The target is a DUF1801 domain-containing protein from Christiangramia.

Target sequence: MMQNYLQKDRKWKAEIGQLRELAMAAGLSEELKWGKPCYTSEGKNIVIIQPFKDSVALMFFKGVLLKDPNGLLEEQGPNSRSAKRLSFRNPEEIEEKRIAIQEFLKEAVDIENRGVQLPENQEEQRLPPELETIFEQDEPLRSAFQKLTPGRRRMYLIHFNEAQQEATRSRRIEKSRPKIIAGKGLNER

Starting minibinder: MLEEFKQFIEFVKSQEDIEELIELKKLLEKYFASIEKYEPVPPELKELYEEVIEKVEELKKKEE

Here is the predicted structure of the unmutated complex.
Amino acid sequence: MMQNYLQKDRKWKAEIGQLRELAMAAGLSEELKWGKPCYTSEGKNIVIIQPFKDSVALMFFKGVLLKDPNGLLEEQGPNSRSAKRLSFRNPEEIEEKRIAIQEFLKEAVDIENRGVQLPENQEEQRLPPELETIFEQDEPLRSAFQKLTPGRRRMYLIHFNEAQQEATRSRRIEKSRPKIIAGKGLNER
Amino acid sequence: MLEEFKQFIEFVKSQEDIEELIELKKLLEKYFASIEKYEPVPPELKELYEEVIEKVEELKKKEE
């Protein structure tokens, strides 16, 4: 199916080929998802190519996490909380942004391989190990945490998971205990 | 998996490209048919599907 997609005489064949070459050079695996070329690292979606009538777009599934000092990545709307995209109208635009695309791809792969969690809208935020351990010993905290709204829970989990060191995660959990018991979110007084 | 599909739907829907929206509509219908024997269609996908249909109809009126 992928070879059929790539071999068809399409309006954006050159641009799709350029984007494909950049993705493959980044070491990504190629497959069709939702009828479009999708590029993965260790089974995790990194980018997908989507041609439109007047442009071809490259969507980064976790584009919000990428460093983008020049503001090249565009947001997509309320149901796309982490994904951002680049759009191109010709091969020259892709070449002009080649270095930026390469750096975005490298960073996106690194983010997925490290298991960086999205900061918002993820009830799937994993409990840090330190919090799981504390919950085994502190039932009032566990119960109060579970009674928080999904948004409040998510903000605490993001705050805890942002710390790379165990000691920092434990300290953040300990400092948050009074607010969690009171049913408050991270940024409330 | 569900979140990434929702993001792809929003990605396509954000462009006013009727041919791609019709393709997306068909993709969603095929997906719903494939899963409804095993589990309920997620309400969030149903809402997005209805938004896609509405956008397709809106764009068809502009072509008239």
């Amino acid at each position: 199916m992928m070879q059929n997609y790539l071999q068809k005489d399409r309006k954006w064949k050159a641009e799709i080929g350029q984007l494909r070459e950049l993705a493959m050079a980044a070491g990504l695996s190629e497959e069709l998802k939702w009828g479009k070329p999708c590029y993965t690292s260790e089974g995790k979606n990194i980018v997908i190519i989507q041609p439109f009538k007047d442009s071809v777009a490259l969507m980064f599934f976790k584009g919000v996490l990428l460093k983008d000092p020049n503001g090249l990545l565009e947001e997509q709307g309320p149901n796309s909380r982490s994904a951002k995209r680049l759009s191109f109208r010709n091969p020259e635009e892709i070449e002009e942004k080649r270095i930026a695309i390469q750096e975005f791809l490298k960073e996106a792969v690194d983010i997925e391989n490290r298991g960086v969690q999205l900061p918002e809208n993820q009830e799937e935020q994993r409990l840090p190990p330190e919090l799981e351990t504390i919950f085994e010993q502190d039932e009032p905290l566990r119960s109060a945490f579970q009674k928080l709204t999904p948004g409040r829970r998510r903000m605490y989990l993001i705050h805890f998971n942002e710390a790379q060191q165990e000691a920092t995660r434990s300290r953040r959990i300990e400092k948050s205990r009074p607010k969690i018991i009171a049913g408050k979110g991270l940024n409330e007084r | 998996m569900l979140e990434e599909f929702k993001q792809f739907i929003e990605f396509v829907k954000s462009q006013e490209d009727i041919e791609e929206l019709i393709e997306l509509k068909k993709l969603l219908e095929k997906y719903f048919a494939s899963i409804e024997k095993y589990e309920p269609v997620p309400p969030e996908l149903k809402e997005l599907y209805e938004e896609v249909i509405e956008k397709v109809e809106e764009l068809k009126k502009k072509e008239e």

All structures and binding outcomes here are computed, so experiments might show something different.

In the binder's first helix, Phe11 packs against target Gln50, Phe52, Ala57, Met59, Gln76 and Arg85, while Ser14 hydrogen-bonds to that arginine. What does F11V/S14Q do?

Result: Predicted affinity is lower, so the starting design remains the incumbent, the best so far. Val11 reaches only target Phe52, Met59 and Gln76, and Gln14 loses the hydrogen bond. Valine may be too small for this patch, though either substitution could be responsible.

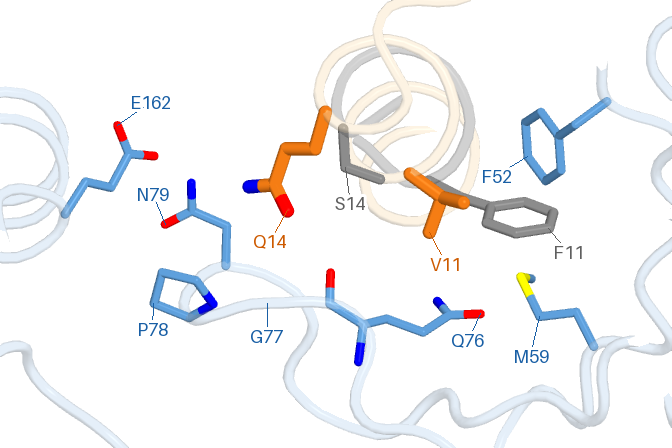
F11V/S14Q near target Phe52, Met59 and Gln76, with old side chains gray, new ones orange and target residues blue. The close-ups each come from a single predicted structure, whose polar contacts are dashed; the text goes by what most predictions agree on, which may be fewer bonds.

In the second helix, binder Glu20 forms a salt bridge with target Lys36, hydrogen-bonds to Gln50 and packs on Phe52. Binder Leu27 rests against target Trp34. How does E20F/L27M compare?

Result: The mutant comes out behind in the prediction. It docks differently, and neither new residue keeps a steady contact. Phenylalanine cannot replace glutamate's polar interactions, which plausibly contributes.

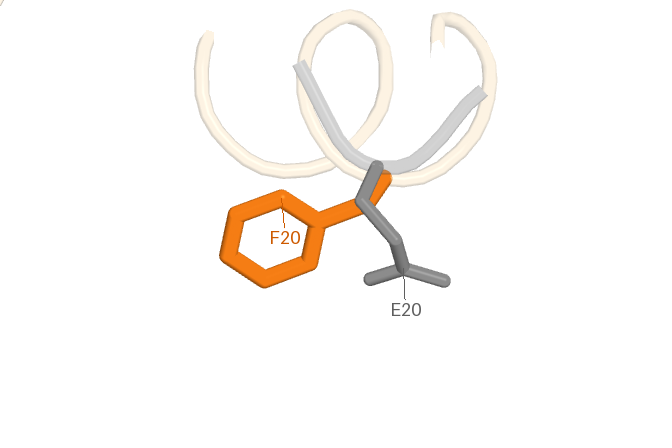
E20F, with no target residue close enough to be drawn.

E3Q/E20K changes binder Glu3, which has no steady target contact, and Glu20, the partner of target Lys36. What follows?

Result: This is a much poorer predicted binder, with a different pose. Gln3 grazes target Lys62, and Lys20 holds on to nothing. A positive charge facing target Lys36 is the likely problem.

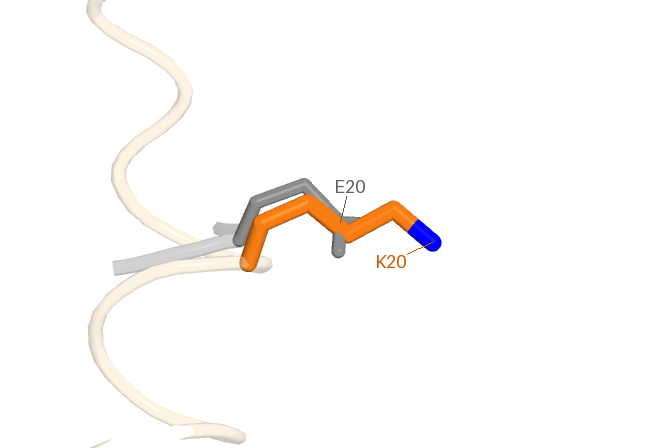
E20K, with no target residue near enough to appear.

Binder Glu10 lies along target Gly77, Asn79 and Ser80, hydrogen-bonding to the asparagine, and Phe11 covers the patch around target Met59. How does E10I/F11I fare?

Result: Predicted affinity is about the same, and the incumbent stays. Ile10 packs on target Gln76, Asn79 and Ser80, while Ile11 keeps all of phenylalanine's partners except Ala57. Position 11 apparently does not require a ring.

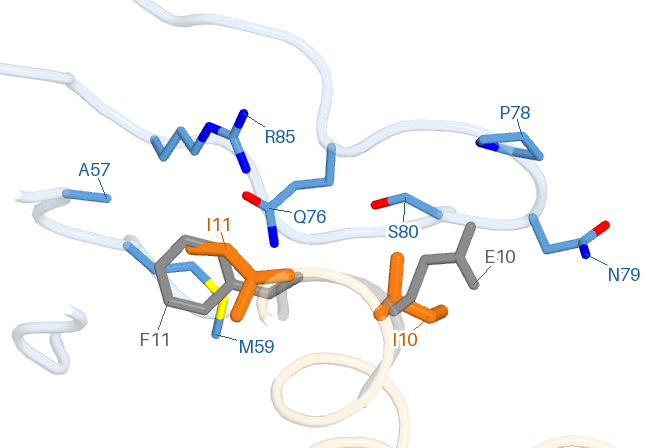
E10I/F11I beside target Met59, Gln76, Asn79, Ser80 and Arg85.

Binder Val12 packs on target Gln50, and binder Lys13 only brushes target Asn79. What is the effect of V12T/K13T?

Result: By the model, the mutant is far less likely to bind, and it has no reliable pose. Such modest contacts do not explain the loss. Two adjacent threonines, which favor helices poorly, might unsettle the first helix.

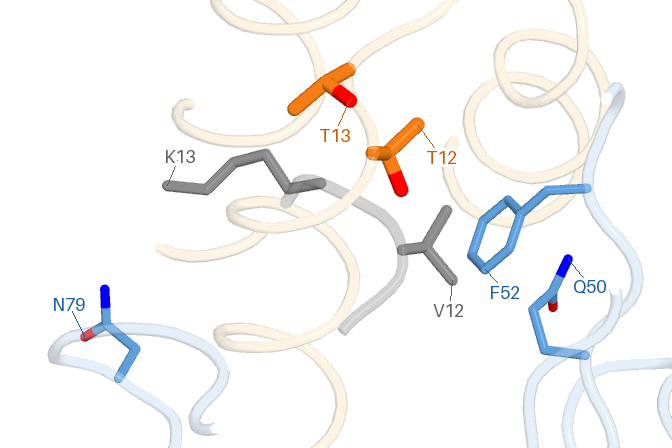
V12T/K13T overlaid near target Gln50, Phe52 and Asn79.

Binder Glu4 hydrogen-bonds to target Asn45 and packs against it and Phe61. Gln15, in the loop after the binder's first helix, rests on target Phe52. What happens with E4D/Q15E?

Result: The mutant comes out ahead in the prediction and becomes the incumbent. Asp4 preserves the old contacts, while Glu15 keeps target Phe52 and adds a salt bridge to Arg85. That charge pair is the likeliest source of the gain, although neither substitution is tested alone.

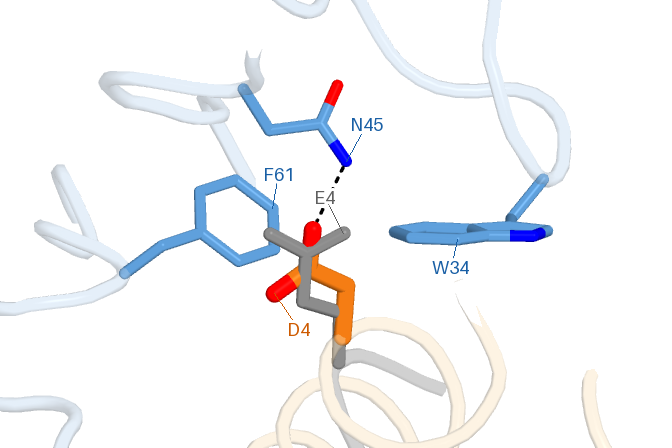
E4D beside target Trp34, Asn45 and Phe61.

Binder loop residue Asp17 packs on target Phe52 and Lys53 and hydrogen-bonds to the lysine's backbone. Nearby, binder Glu20 engages target Lys36, Gln50 and Phe52. Where does D17N/E20D leave the design?

Result: Predicted affinity is far lower, and no dependable pose emerges. Asn17 removes a negative charge near target Lys53, and Asp20 may be too short to reach Lys36. Chemically similar residues need not be interchangeable.

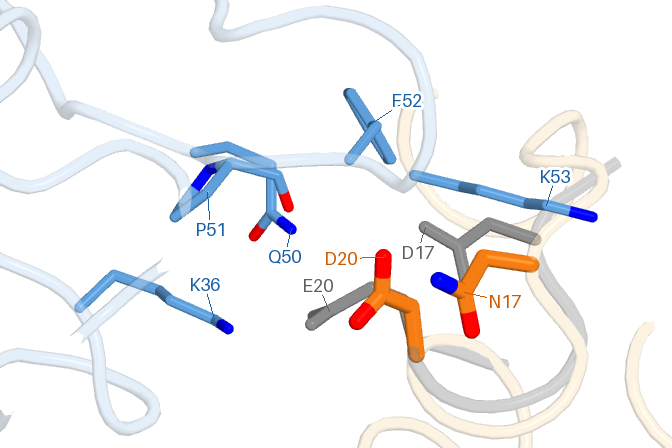
D17N/E20D overlaid near target Lys36, Gln50, Phe52 and Lys53.

Binder Glu23 makes another salt bridge to target Lys36, one helical turn from where Leu27 meets target Trp34. What does E23R/L27N do?

Result: The mutant falls far behind in the prediction, with its placement uncertain. Arginine would be expected to repel the target lysine, and asparagine offers the tryptophan little nonpolar surface. Both may contribute.

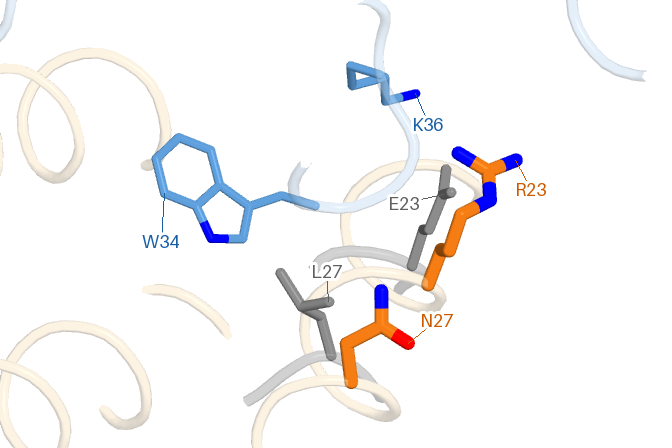
E23R/L27N overlaid near target Trp34 and Lys36.

Binder Phe8 packs against target Trp34, Lys36 and Ile48, and binder Leu27 shares the Trp34 contact. How does F8W/L27W compare?

Result: It is a poorer predicted binder. Both tryptophans keep the old partners, and Trp8 adds a hydrogen bond to target Gln50, but binder Ser14 loses its bond to target Arg85. The bulkier rings may nudge the helix out of its preferred position.

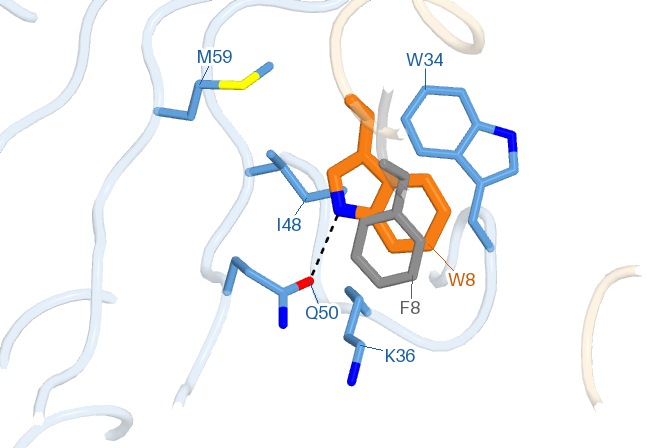
F8W among target Trp34, Lys36, Ile48 and Gln50.

E20K/E47I changes binder Glu20, paired with target Lys36, and Glu47, a third-helix residue without steady target contact. What is the outcome?

Result: Binding is much less likely, by the model, and no pose is trustworthy. Both mutants carrying Lys20 suffer large losses despite different accompanying substitutions, which points to the charge reversal.

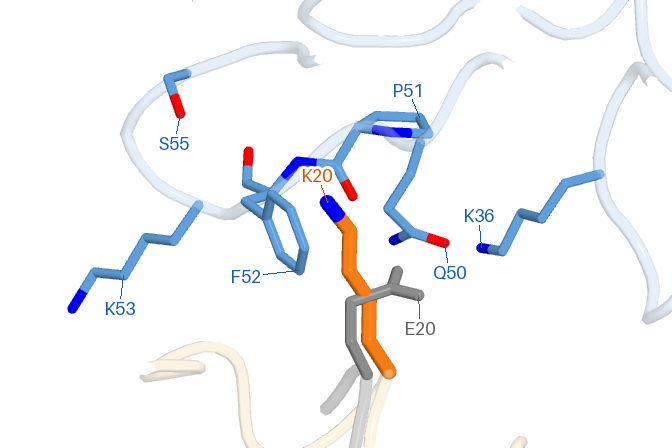
E20K overlaid near target Lys36, Gln50, Phe52 and Lys53.

In the incumbent, binder Glu10 packs on target Asn79 and Ser80, and Phe11 still occupies the patch around target Met59. What comes of E10R/F11L?

Result: Predicted affinity is higher, making this the new incumbent. The pose shifts, and Leu11 retains target Gln50, Phe52, Met59, Gln76 and Arg85, while Arg10 only skims the surface. Leucine may allow a better fit, but the contacts show no clear gain and cannot assign the credit.

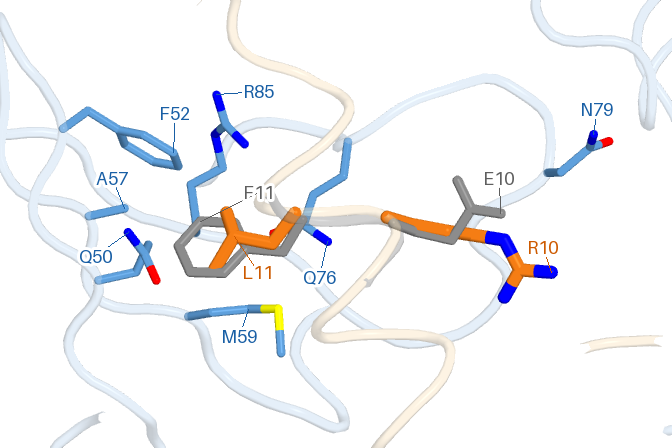
E10R/F11L beside target Gln50, Phe52, Met59, Gln76, Asn79 and Arg85.

Binder Phe8 sits against target Trp34, Lys36 and Ile48, whereas Glu51, in the binder's third helix, scarcely reaches target Glu162. How does F8H/E51I fare?

Result: The mutant is a far poorer predicted binder and lacks a convincing pose. Histidine is smaller and more polar than phenylalanine, so it probably suits this largely nonpolar spot badly. A contribution from Ile51 cannot be excluded.

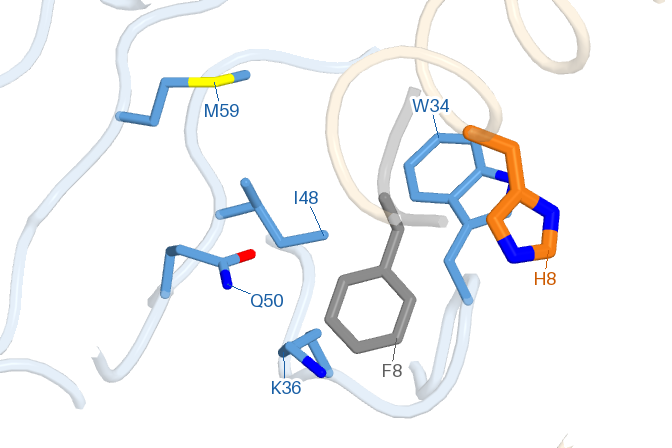
F8H near target Trp34, Lys36 and Ile48.

Neither Glu44 nor Glu54, both in the binder's third helix, touches the target steadily. What does E44R/E54K change?

Result: The prediction is essentially level, and the incumbent is retained. Neither new residue makes steady contact, which probably explains why these charge reversals are tolerated.

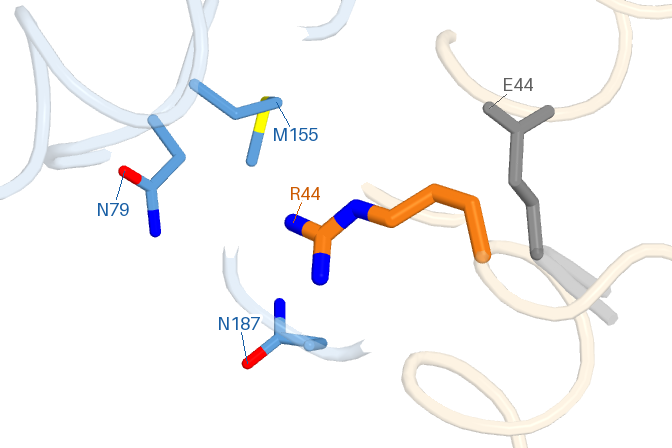
E44R with target Asn79, Met155 and Asn187.

Binder Phe8 and Leu27 both pack on target Trp34, with Phe8 also meeting Lys36 and Ile48. What happens with F8L/L27N?

Result: Predicted affinity is much lower. Leu8 contacts target Trp34, Ile48 and Gln50 but not Lys36, and Asn27 trades packing for a hydrogen bond to the Trp34 backbone. Binder Glu23 also loses its salt bridge. The new bond seemingly cannot make up for these losses.

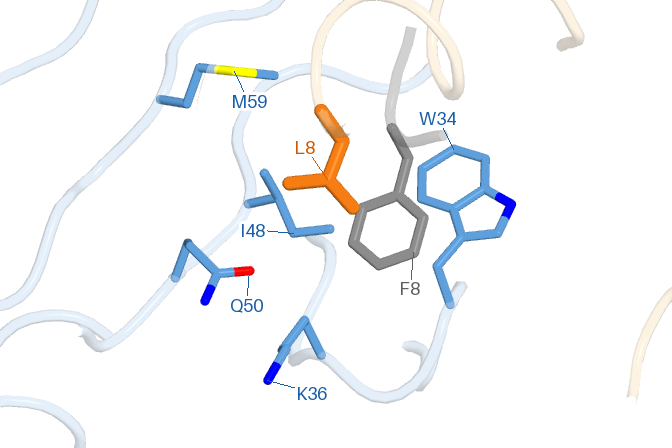
F8L among target Trp34, Lys36, Ile48 and Gln50.

Binder Phe5 packs on target Trp34, and binder Glu20 bridges target Lys36 and Gln50. How does F5M/E20D compare?

Result: It comes out far behind in the prediction. Met5 still meets target Trp34, but Asp20 loses the salt bridge and hydrogen bond, and binder Asp17 loses its Phe52 packing and Lys53 backbone bond. Both Asp20 mutants fare badly, suggesting that length matters here as well as charge.

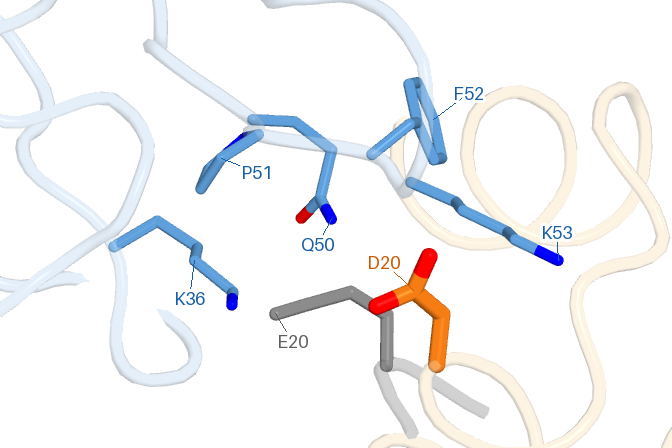
E20D near target Lys36, Gln50, Phe52 and Lys53.

The best design overall carries E4D/E10R/F11L/Q15E. It is a far better predicted binder than the starting design, and its interface is modelled with confidence.

Final sequence: MLEDFKQFIRLVKSEEDIEELIELKKLLEKYFASIEKYEPVPPELKELYEEVIEKVEELKKKEE

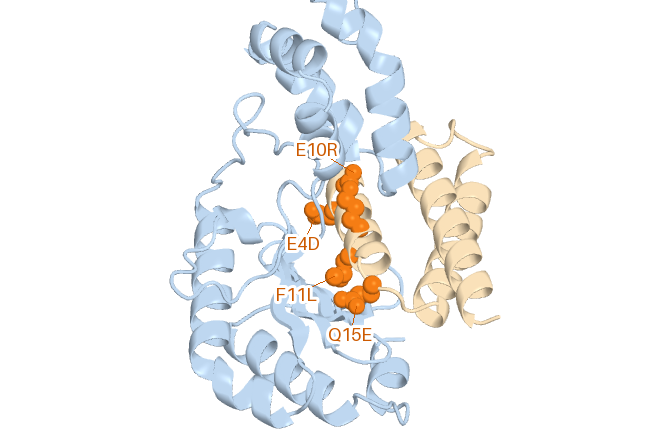
The final complex, with the target pale blue, the binder pale orange and side chains that differ from the start as orange spheres.

Although every substitution is tested in a pair, the predictions favor a consistent pattern across the binder's first two helices and their connecting loop. Target Trp34 suits nonpolar neighbors: Phe5, Phe8 and Leu27. Position 11 suits a medium or large hydrophobic side chain against target Phe52 and Met59, with leucine in the best design.

Around this packing, the predictions favor acidic residues facing the target's basic ones: Glu20 and Glu23 at Lys36, Asp17 at Lys53, and Glu15 at Arg85. Binder Asp4, Gln7 and Ser14 add hydrogen bonds to target Asn45, Ser80 and Arg85, respectively.

The predictions argue against positive charge at binder positions 20 and 23, a shortened or aromatic residue at 20, asparagine at 27, paired tryptophans at 8 and 27, and paired threonines at 12 and 13. Phe8 is best retained, since every mutant replacing it is a poorer predicted binder.